The starting design is an 88-residue helical minibinder set against a flavin reductase family protein from the DPANN group of archaea. It lays a long loop across the target's surface, with helices resting alongside. All structures and outcomes here are computed predictions that have not been tested in the lab.

Target sequence: MASVYQPRQVVLVTSRDEAEIMGRKQKKDNIITVAWHTPLSHNPFLYGIAIGKTRFSRQLIDNSRVFAVNFIGEHLKDAAVKAGTVSGMHTDKFAYCGLTKKECEKIDAPRIGEACAWIECEVVEAIETGDHIFYVGRVVNSVAEKNEKRLFQLGGMAFTTTRE

Starting design: SFSKLFSLLIGGSPGVSPELLEVAEEVGLGDFNSEYSDSTLEELLEAAKEHSPEVAEEVISILRQFENDPEVKEHYNLAEVIEKFLAQ

The binder's loop, G30 to Y36, runs along the target strand around T33. Within it, F32 lies among the target's V81, M157 and F159, while N33 and E35 reach polar groups. The binder's first helix, through F2 and F6, and its fifth, through H75, flank the target's T85 and V86. Each variant is made from the best design so far and compared with it. Mutations always refer to the binder.

## Variant 1: H75->V

H75, in the fifth helix, rests against the target's V86 and Y96 and hydrogen-bonds to its T91. With the starting design as the baseline, H75->V lowers predicted affinity for the target. The variant cannot be placed reliably, so its contacts are unknown. Valine is shorter and has no polar side-chain atoms, which probably costs it the bond to T91.

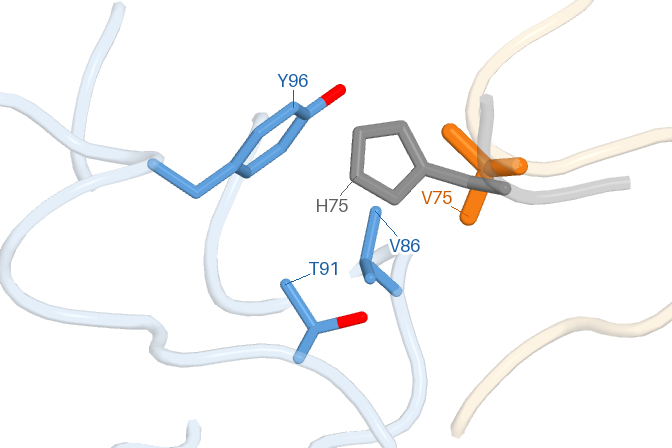
H75->V beside target V86, T91 and Y96, with the old side chain in gray, the new one in orange and target residues in blue. These views use one predicted model apiece and draw its polar contacts as dashes; a bond that most other predictions lack is treated as absent in the text.

## Variant 2: D31->S

In the loop, D31 hydrogen-bonds to the target's Y5, leans on its W36 and bonds through the backbone to its Q153. For the D31->S variant, predicted affinity rises, and the mutation is kept. Serine retains the W36 and Q153 contacts but drops Y5, and the binder's G30 loses a bond to Q153. These losses do not explain the gain.

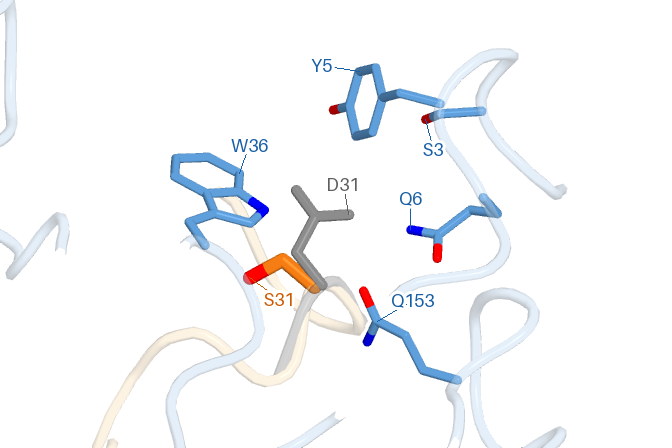
D31->S with target S3, Y5, Q6, W36 and Q153.

## Variant 3: F32->W

The loop's F32 nestles against the target's T33, V81, M157 and F159 and pairs backbones with its A35. Carrying F32->W, the modelled complex appears more stable than the best design so far, so tryptophan stays.

The new residue keeps the V81, M157, F159 and A35 contacts, reaches the target's T85 and Q153, and hydrogen-bonds to the backbone of its G156. Nearby loop contacts also shift. The larger ring probably fills this mostly nonpolar pocket better, and it brings an NH group that phenylalanine lacks.

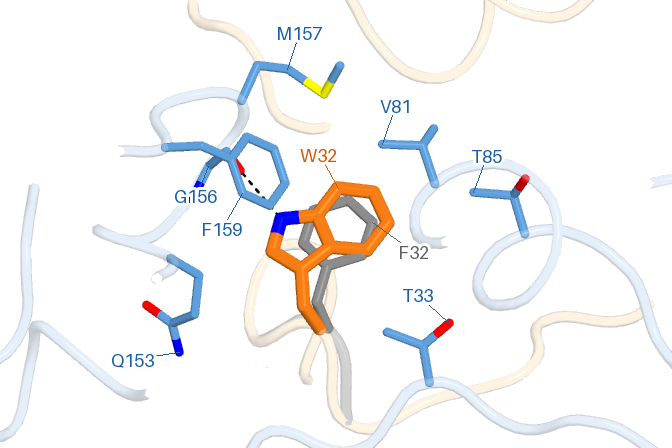
F32->W among target T33, V81, T85, Q153, G156, M157 and F159.

## Variant 4: G11->M, E25->I and N33->M

G11, in a loop, only grazes the target's M157, as E25 in the second helix does its M1 and S3. N33 lies against the target's V34 and W36, hydrogen-bonding to its H132 and the backbone of its A35, W36 and A50. In predicted binding, the triple variant is badly impaired, and no dependable pose emerges. Losing asparagine's bonds is a plausible cause, but this variant cannot separate the mutations.

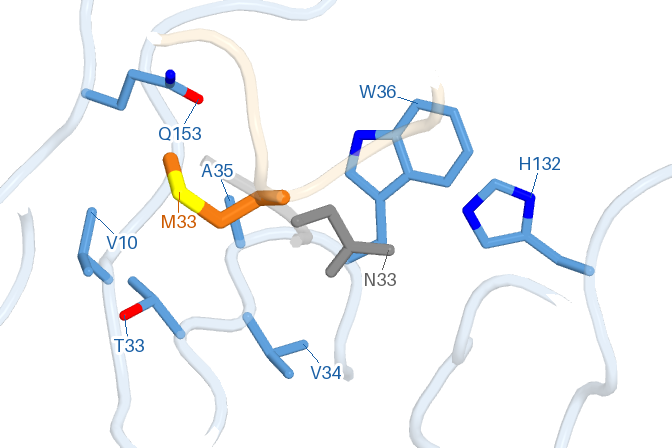
N33->M with target V10, T33, V34, A35, W36, H132 and Q153.

## Variant 5: E35->M

The loop's E35 forms a salt bridge with the target's K93 and lies along its I32 and R55. It also hydrogen-bonds to target N30 and S57 and the backbone of S57 and G88. As I read the prediction, E35->M is a large loss for binding. The binder's placement becomes uncertain. Methionine has similar reach but no charge, which suggests that the carboxylate is what this site needs.

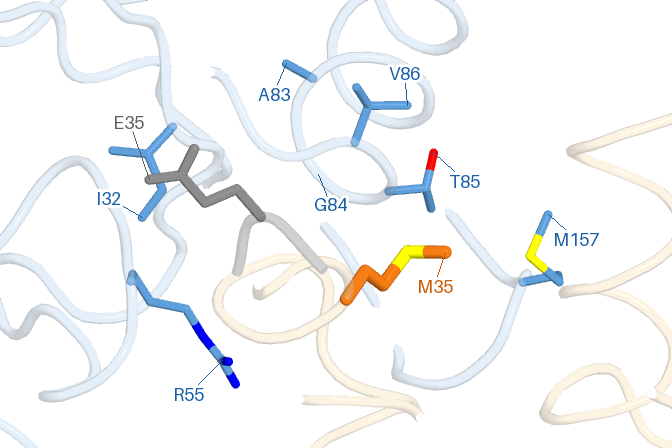
E35->M laid onto the earlier design's pose, with target I32, R55, A83, G84, T85, V86 and M157.

## Variant 6: F2->N, S34->R and E35->L

F2, in the first helix, covers the target's T85 and V86. In the loop, S34 bonds to the backbone of target T33 and G84, and E35 holds its polar network around target K93. Carrying all three mutations, the binder is predicted to interact far more weakly than the best design so far. There is no trustworthy pose to inspect. Removing the carboxylate again is a likely contributor, though the other mutations may share the blame.

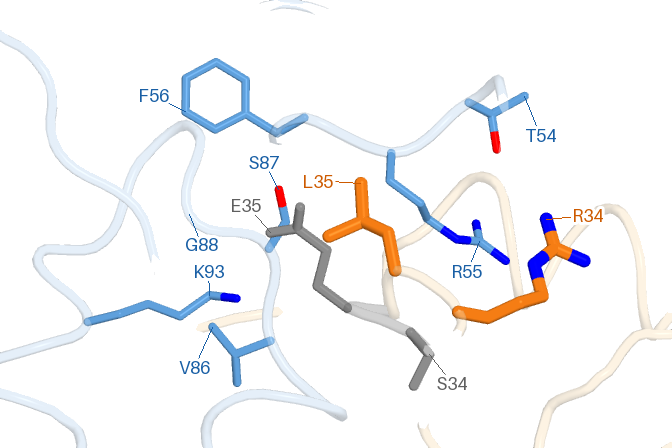
E35->L and S34->R laid onto the earlier design's pose, with target T54, R55, F56, V86, S87, G88 and K93.

## Variant 7: H75->R

H75 touches the target's V86, T91 and Y96, with a hydrogen bond to T91. Against the best design so far, H75->R lowers predicted affinity. Arginine makes the same contacts, so they leave the drop unexplained. With valine also falling short, histidine's compact polar ring may simply fit best of the three.

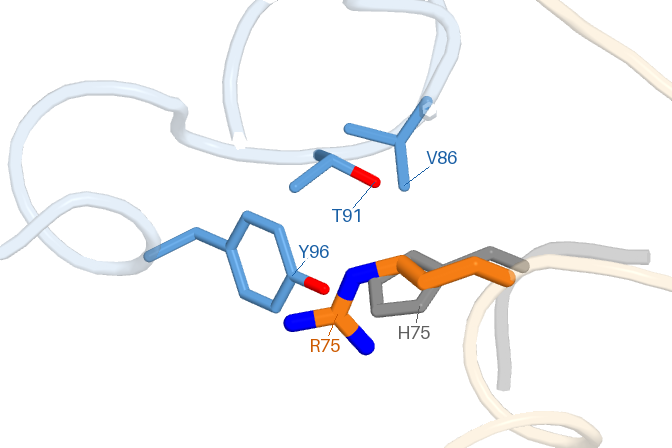
H75->R beside target V86, T91 and Y96.

## Variant 8: S34->W

In mid-loop, S34 pairs backbones with the target's T33 and hydrogen-bonds to the backbone of its G84. For the S34->W variant, computed affinity falls steeply. Tryptophan keeps the pairing and meets the target's R55 and H132, but the G84 bond goes. So do the bonds from binder E35 to target S57 and from binder T40 to target R55. The bulky ring seems to disturb its neighbors.

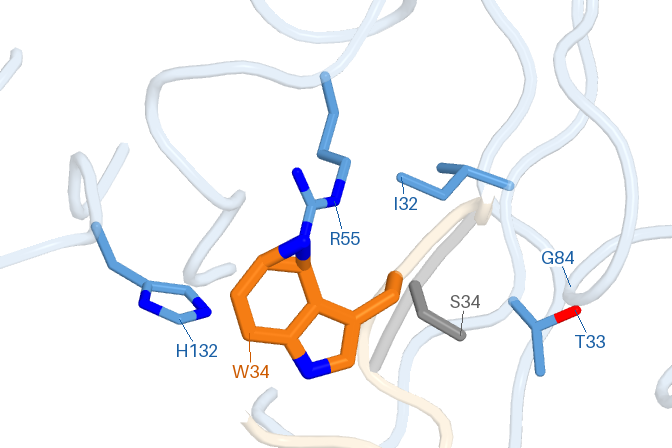
S34->W with target I32, T33, R55, G84 and H132.

## Variant 9: Y36->K

The loop's Y36 rests on the target's T85 and makes backbone bonds with its G84 and S87. With Y36->K, the modelled complex appears much less stable than the best design so far. Lysine preserves these contacts and adds a bond to the G84 backbone, but binder S34 loses its own bond there, and E35 loses one to target S57. A flexible chain may brace the loop less well than a ring.

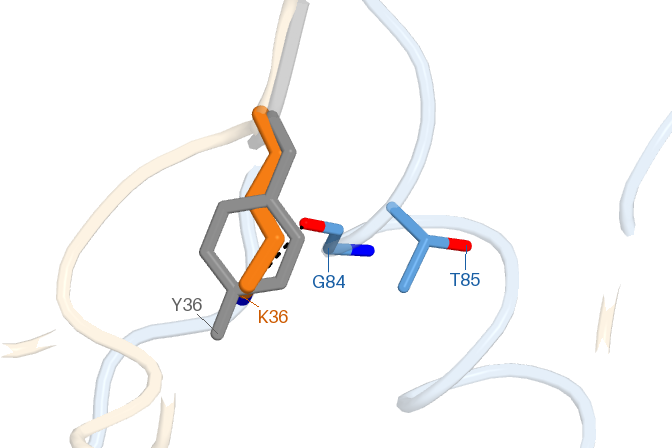
Y36->K next to target G84 and T85.

## Variant 10: N33->V

N33 reaches from the loop to bond with the target's H132 and the backbone of its A35, W36 and A50. Binding-wise, the N33->V variant is predicted to be severely impaired. Its position on the target is unresolved. Valine's branched, nonpolar side chain cannot donate or accept hydrogen bonds, so it would probably leave those partners unsatisfied.

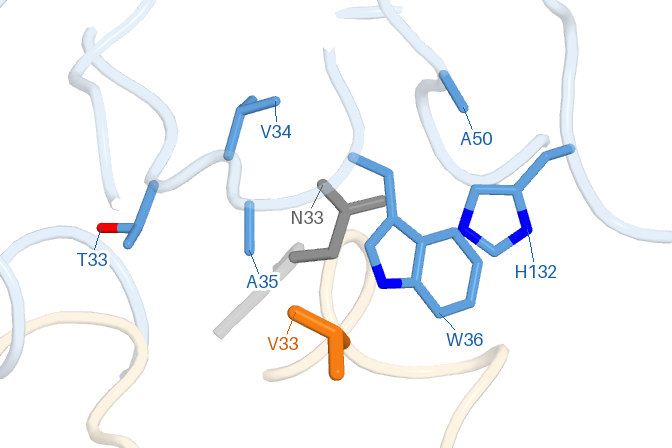
N33->V laid onto the earlier design's pose, with target T33, V34, A35, W36, A50 and H132.

## Variant 11: S39->K

S39, in the third helix, just brushes the target's R55. The way I see it, S39->K is a large loss for predicted binding. Lysine finds no lasting partner, and the binder's G30, S31 and S34 lose backbone bonds to target G156, Q153 and T33, although G30 gains one to Q153. Repulsion between lysine and R55 may unsettle the loop.

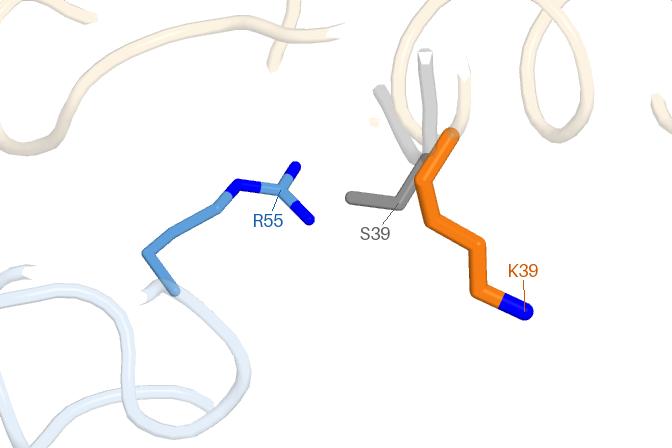
S39->K near target R55.

## Variant 12: F2->V

F2 sits at the start of the first helix, against the target's T85 and V86. Carrying F2->V, the binder forms a stronger predicted interaction and becomes the best design so far. Valine touches the same residues, while binder E71 now meets and hydrogen-bonds to target Y96. Binder S34 also trades target G84 for R55. Perhaps the smaller side chain lets the fifth helix settle closer.

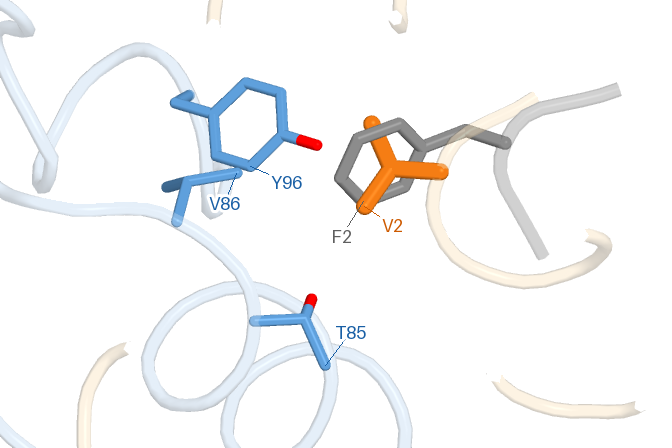
F2->V with target T85, V86 and Y96.

## Variant 13: N33->M

N33 still lies against the target's V34 and W36, bonded to its H132 and nearby backbone. Relative to the best design so far, N33->M alone sharply lowers predicted affinity. Methionine only skims the target's T33, V34 and A35. Among other shifts, binder S31 and W32 lose their backbone bonds to target Q153 and A35. As with valine, the likely problem is the missing amide, which seems to pin down this stretch of loop.

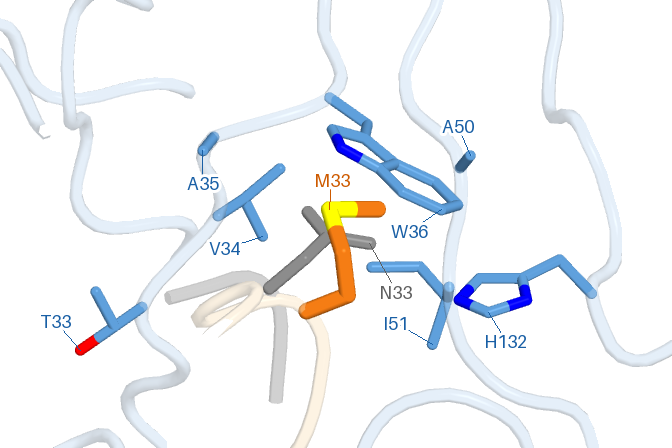
N33->M with target T33, V34, A35, W36, A50, I51 and H132.

## Variant 14: Y36->L

Y36 lies over the target's T85, its backbone tied to target G84 and S87. For the Y36->L variant, expected affinity falls a long way. Leucine keeps those contacts, but others rearrange: a few form, while binder V2 leaves target V86 and binder I10 and G30 let go of target G156. Together with the lysine result, this suggests that tyrosine's side chain helps hold the wider interface in register.

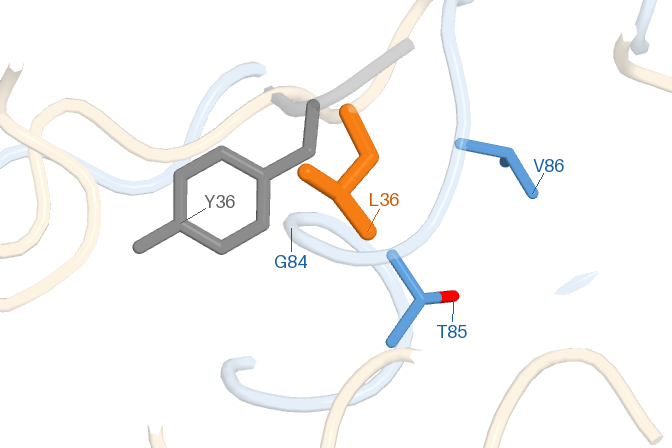
Y36->L beside target G84, T85 and V86.

## Variant 15: L21->M

L21, in the second helix, makes no consistent contact with the target. Carrying L21->M, the modelled complex appears about as stable as the best design so far, and leucine stays. Methionine finds no regular partner either, as one might expect of a conservative swap outside the interface.

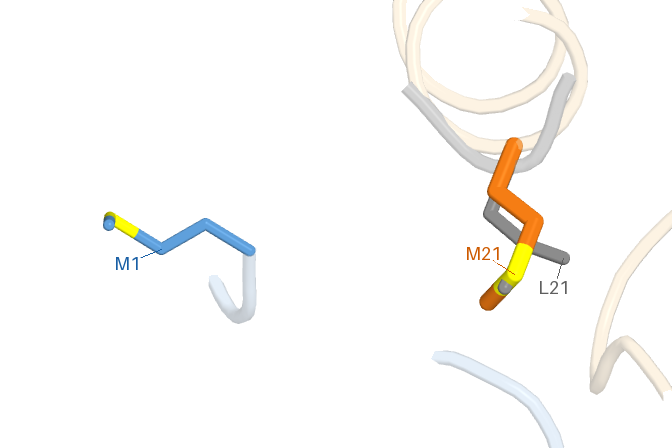
L21->M with target M1.

## Variant 16: T40->D

T40, in the third helix, hydrogen-bonds to the target's R55. In predicted binding, the T40->D variant is improved, and it is carried forward. Aspartate forms a salt bridge with R55, and binder S34 switches from R55 back to the target's G84 backbone. Charge pairing is the likely benefit, consistent with the poor showing of lysine next door at position 39.

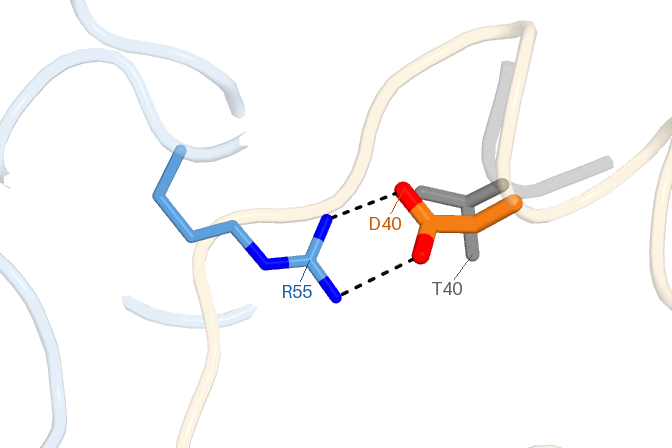
T40->D beside target R55.

## Variant 17: S3->P, S31->D and S37->D

S3, in the first helix, lightly touches the target's V81. In the loop, S31 bonds through its backbone to target Q153, and S37 grazes target S87. To my eye, the trio is a gain for predicted binding, and all three are kept.

The contacts hardly change and offer no clear reason. P3 skims the target's V81, K82 and Y96, while D31 and D37 keep their predecessors' partners. No single mutation can take the credit, and the return of aspartate at position 31 does not show that it beats serine there.

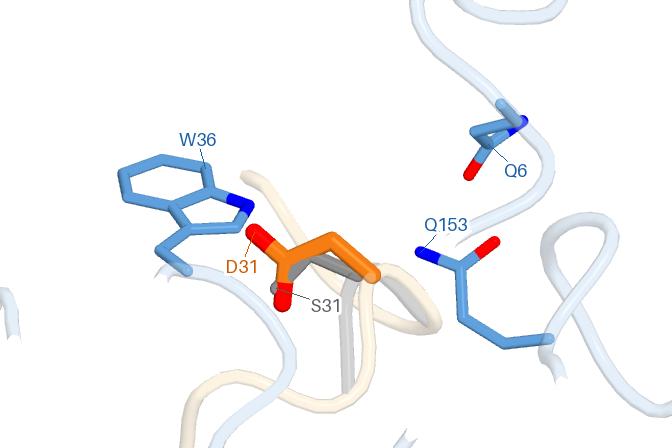
S31->D with target Q6, W36 and Q153.

## Variant 18: F6->Y

F6, in the first helix, leans on the target's T85. Carrying F6->Y, the binder forms a predicted interaction that roughly matches that of the best design so far, so phenylalanine remains. Tyrosine leans on T85 too, and its hydroxyl apparently adds little.

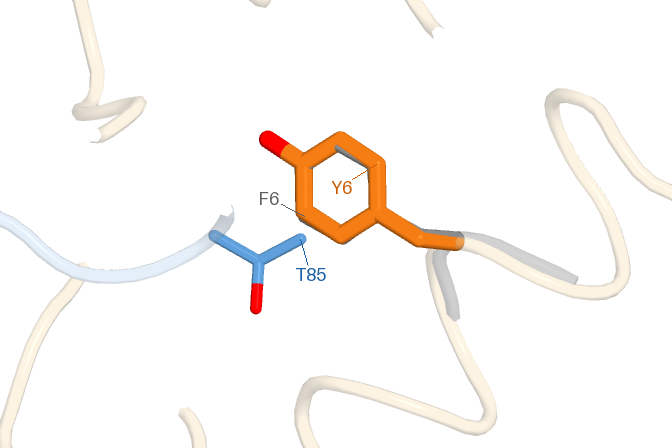
F6->Y next to target T85.

## The final design

The best design overall is variant 17, which is predicted to bind far better than the start and has a confidently modelled interface. It carries F2->V, S3->P, F32->W, S37->D and T40->D, with position 31 back at its original aspartate.

Final design: SVPKLFSLLIGGSPGVSPELLEVAEEVGLGDWNSEYDDSDLEELLEAAKEHSPEVAEEVISILRQFENDPEVKEHYNLAEVIEKFLAQ

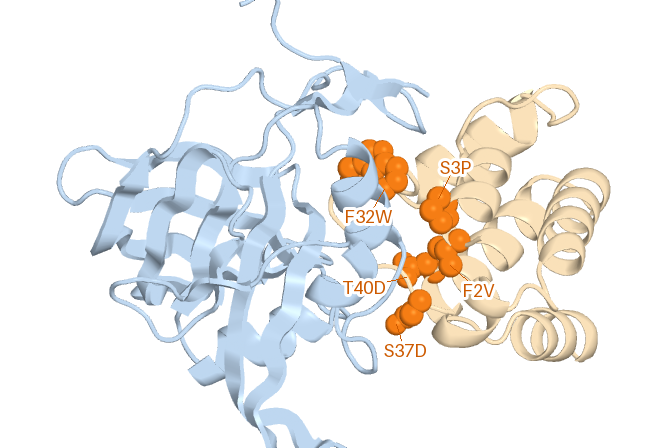
The whole final complex, with the target in pale blue, the binder in pale orange and side chains that differ from the start as orange spheres.

## What this target wants

The predictions favor an interface carried by binder positions 32 to 36, whose backbone bonds to the target's own. Position 32 does better with tryptophan than phenylalanine in the pocket lined by target V81, M157 and F159. Position 33 wants asparagine's amide, facing target H132 and the backbone near A35. A small serine suits position 34, glutamate at 35 serves the polar site around target K93, and tyrosine at 36 covers target T85.

Around the loop, the predictions prefer a compact valine at position 2 against target T85 and V86, aspartate at 40 opposite target R55, and histidine at 75 beside target T91 and Y96. Position 6 accepts either phenylalanine or tyrosine.

They argue against nonpolar replacements at 33 or 35, a bulky ring at 34, lysine or leucine at 36, valine or arginine at 75, and a positive charge at 39, close to the target's R55.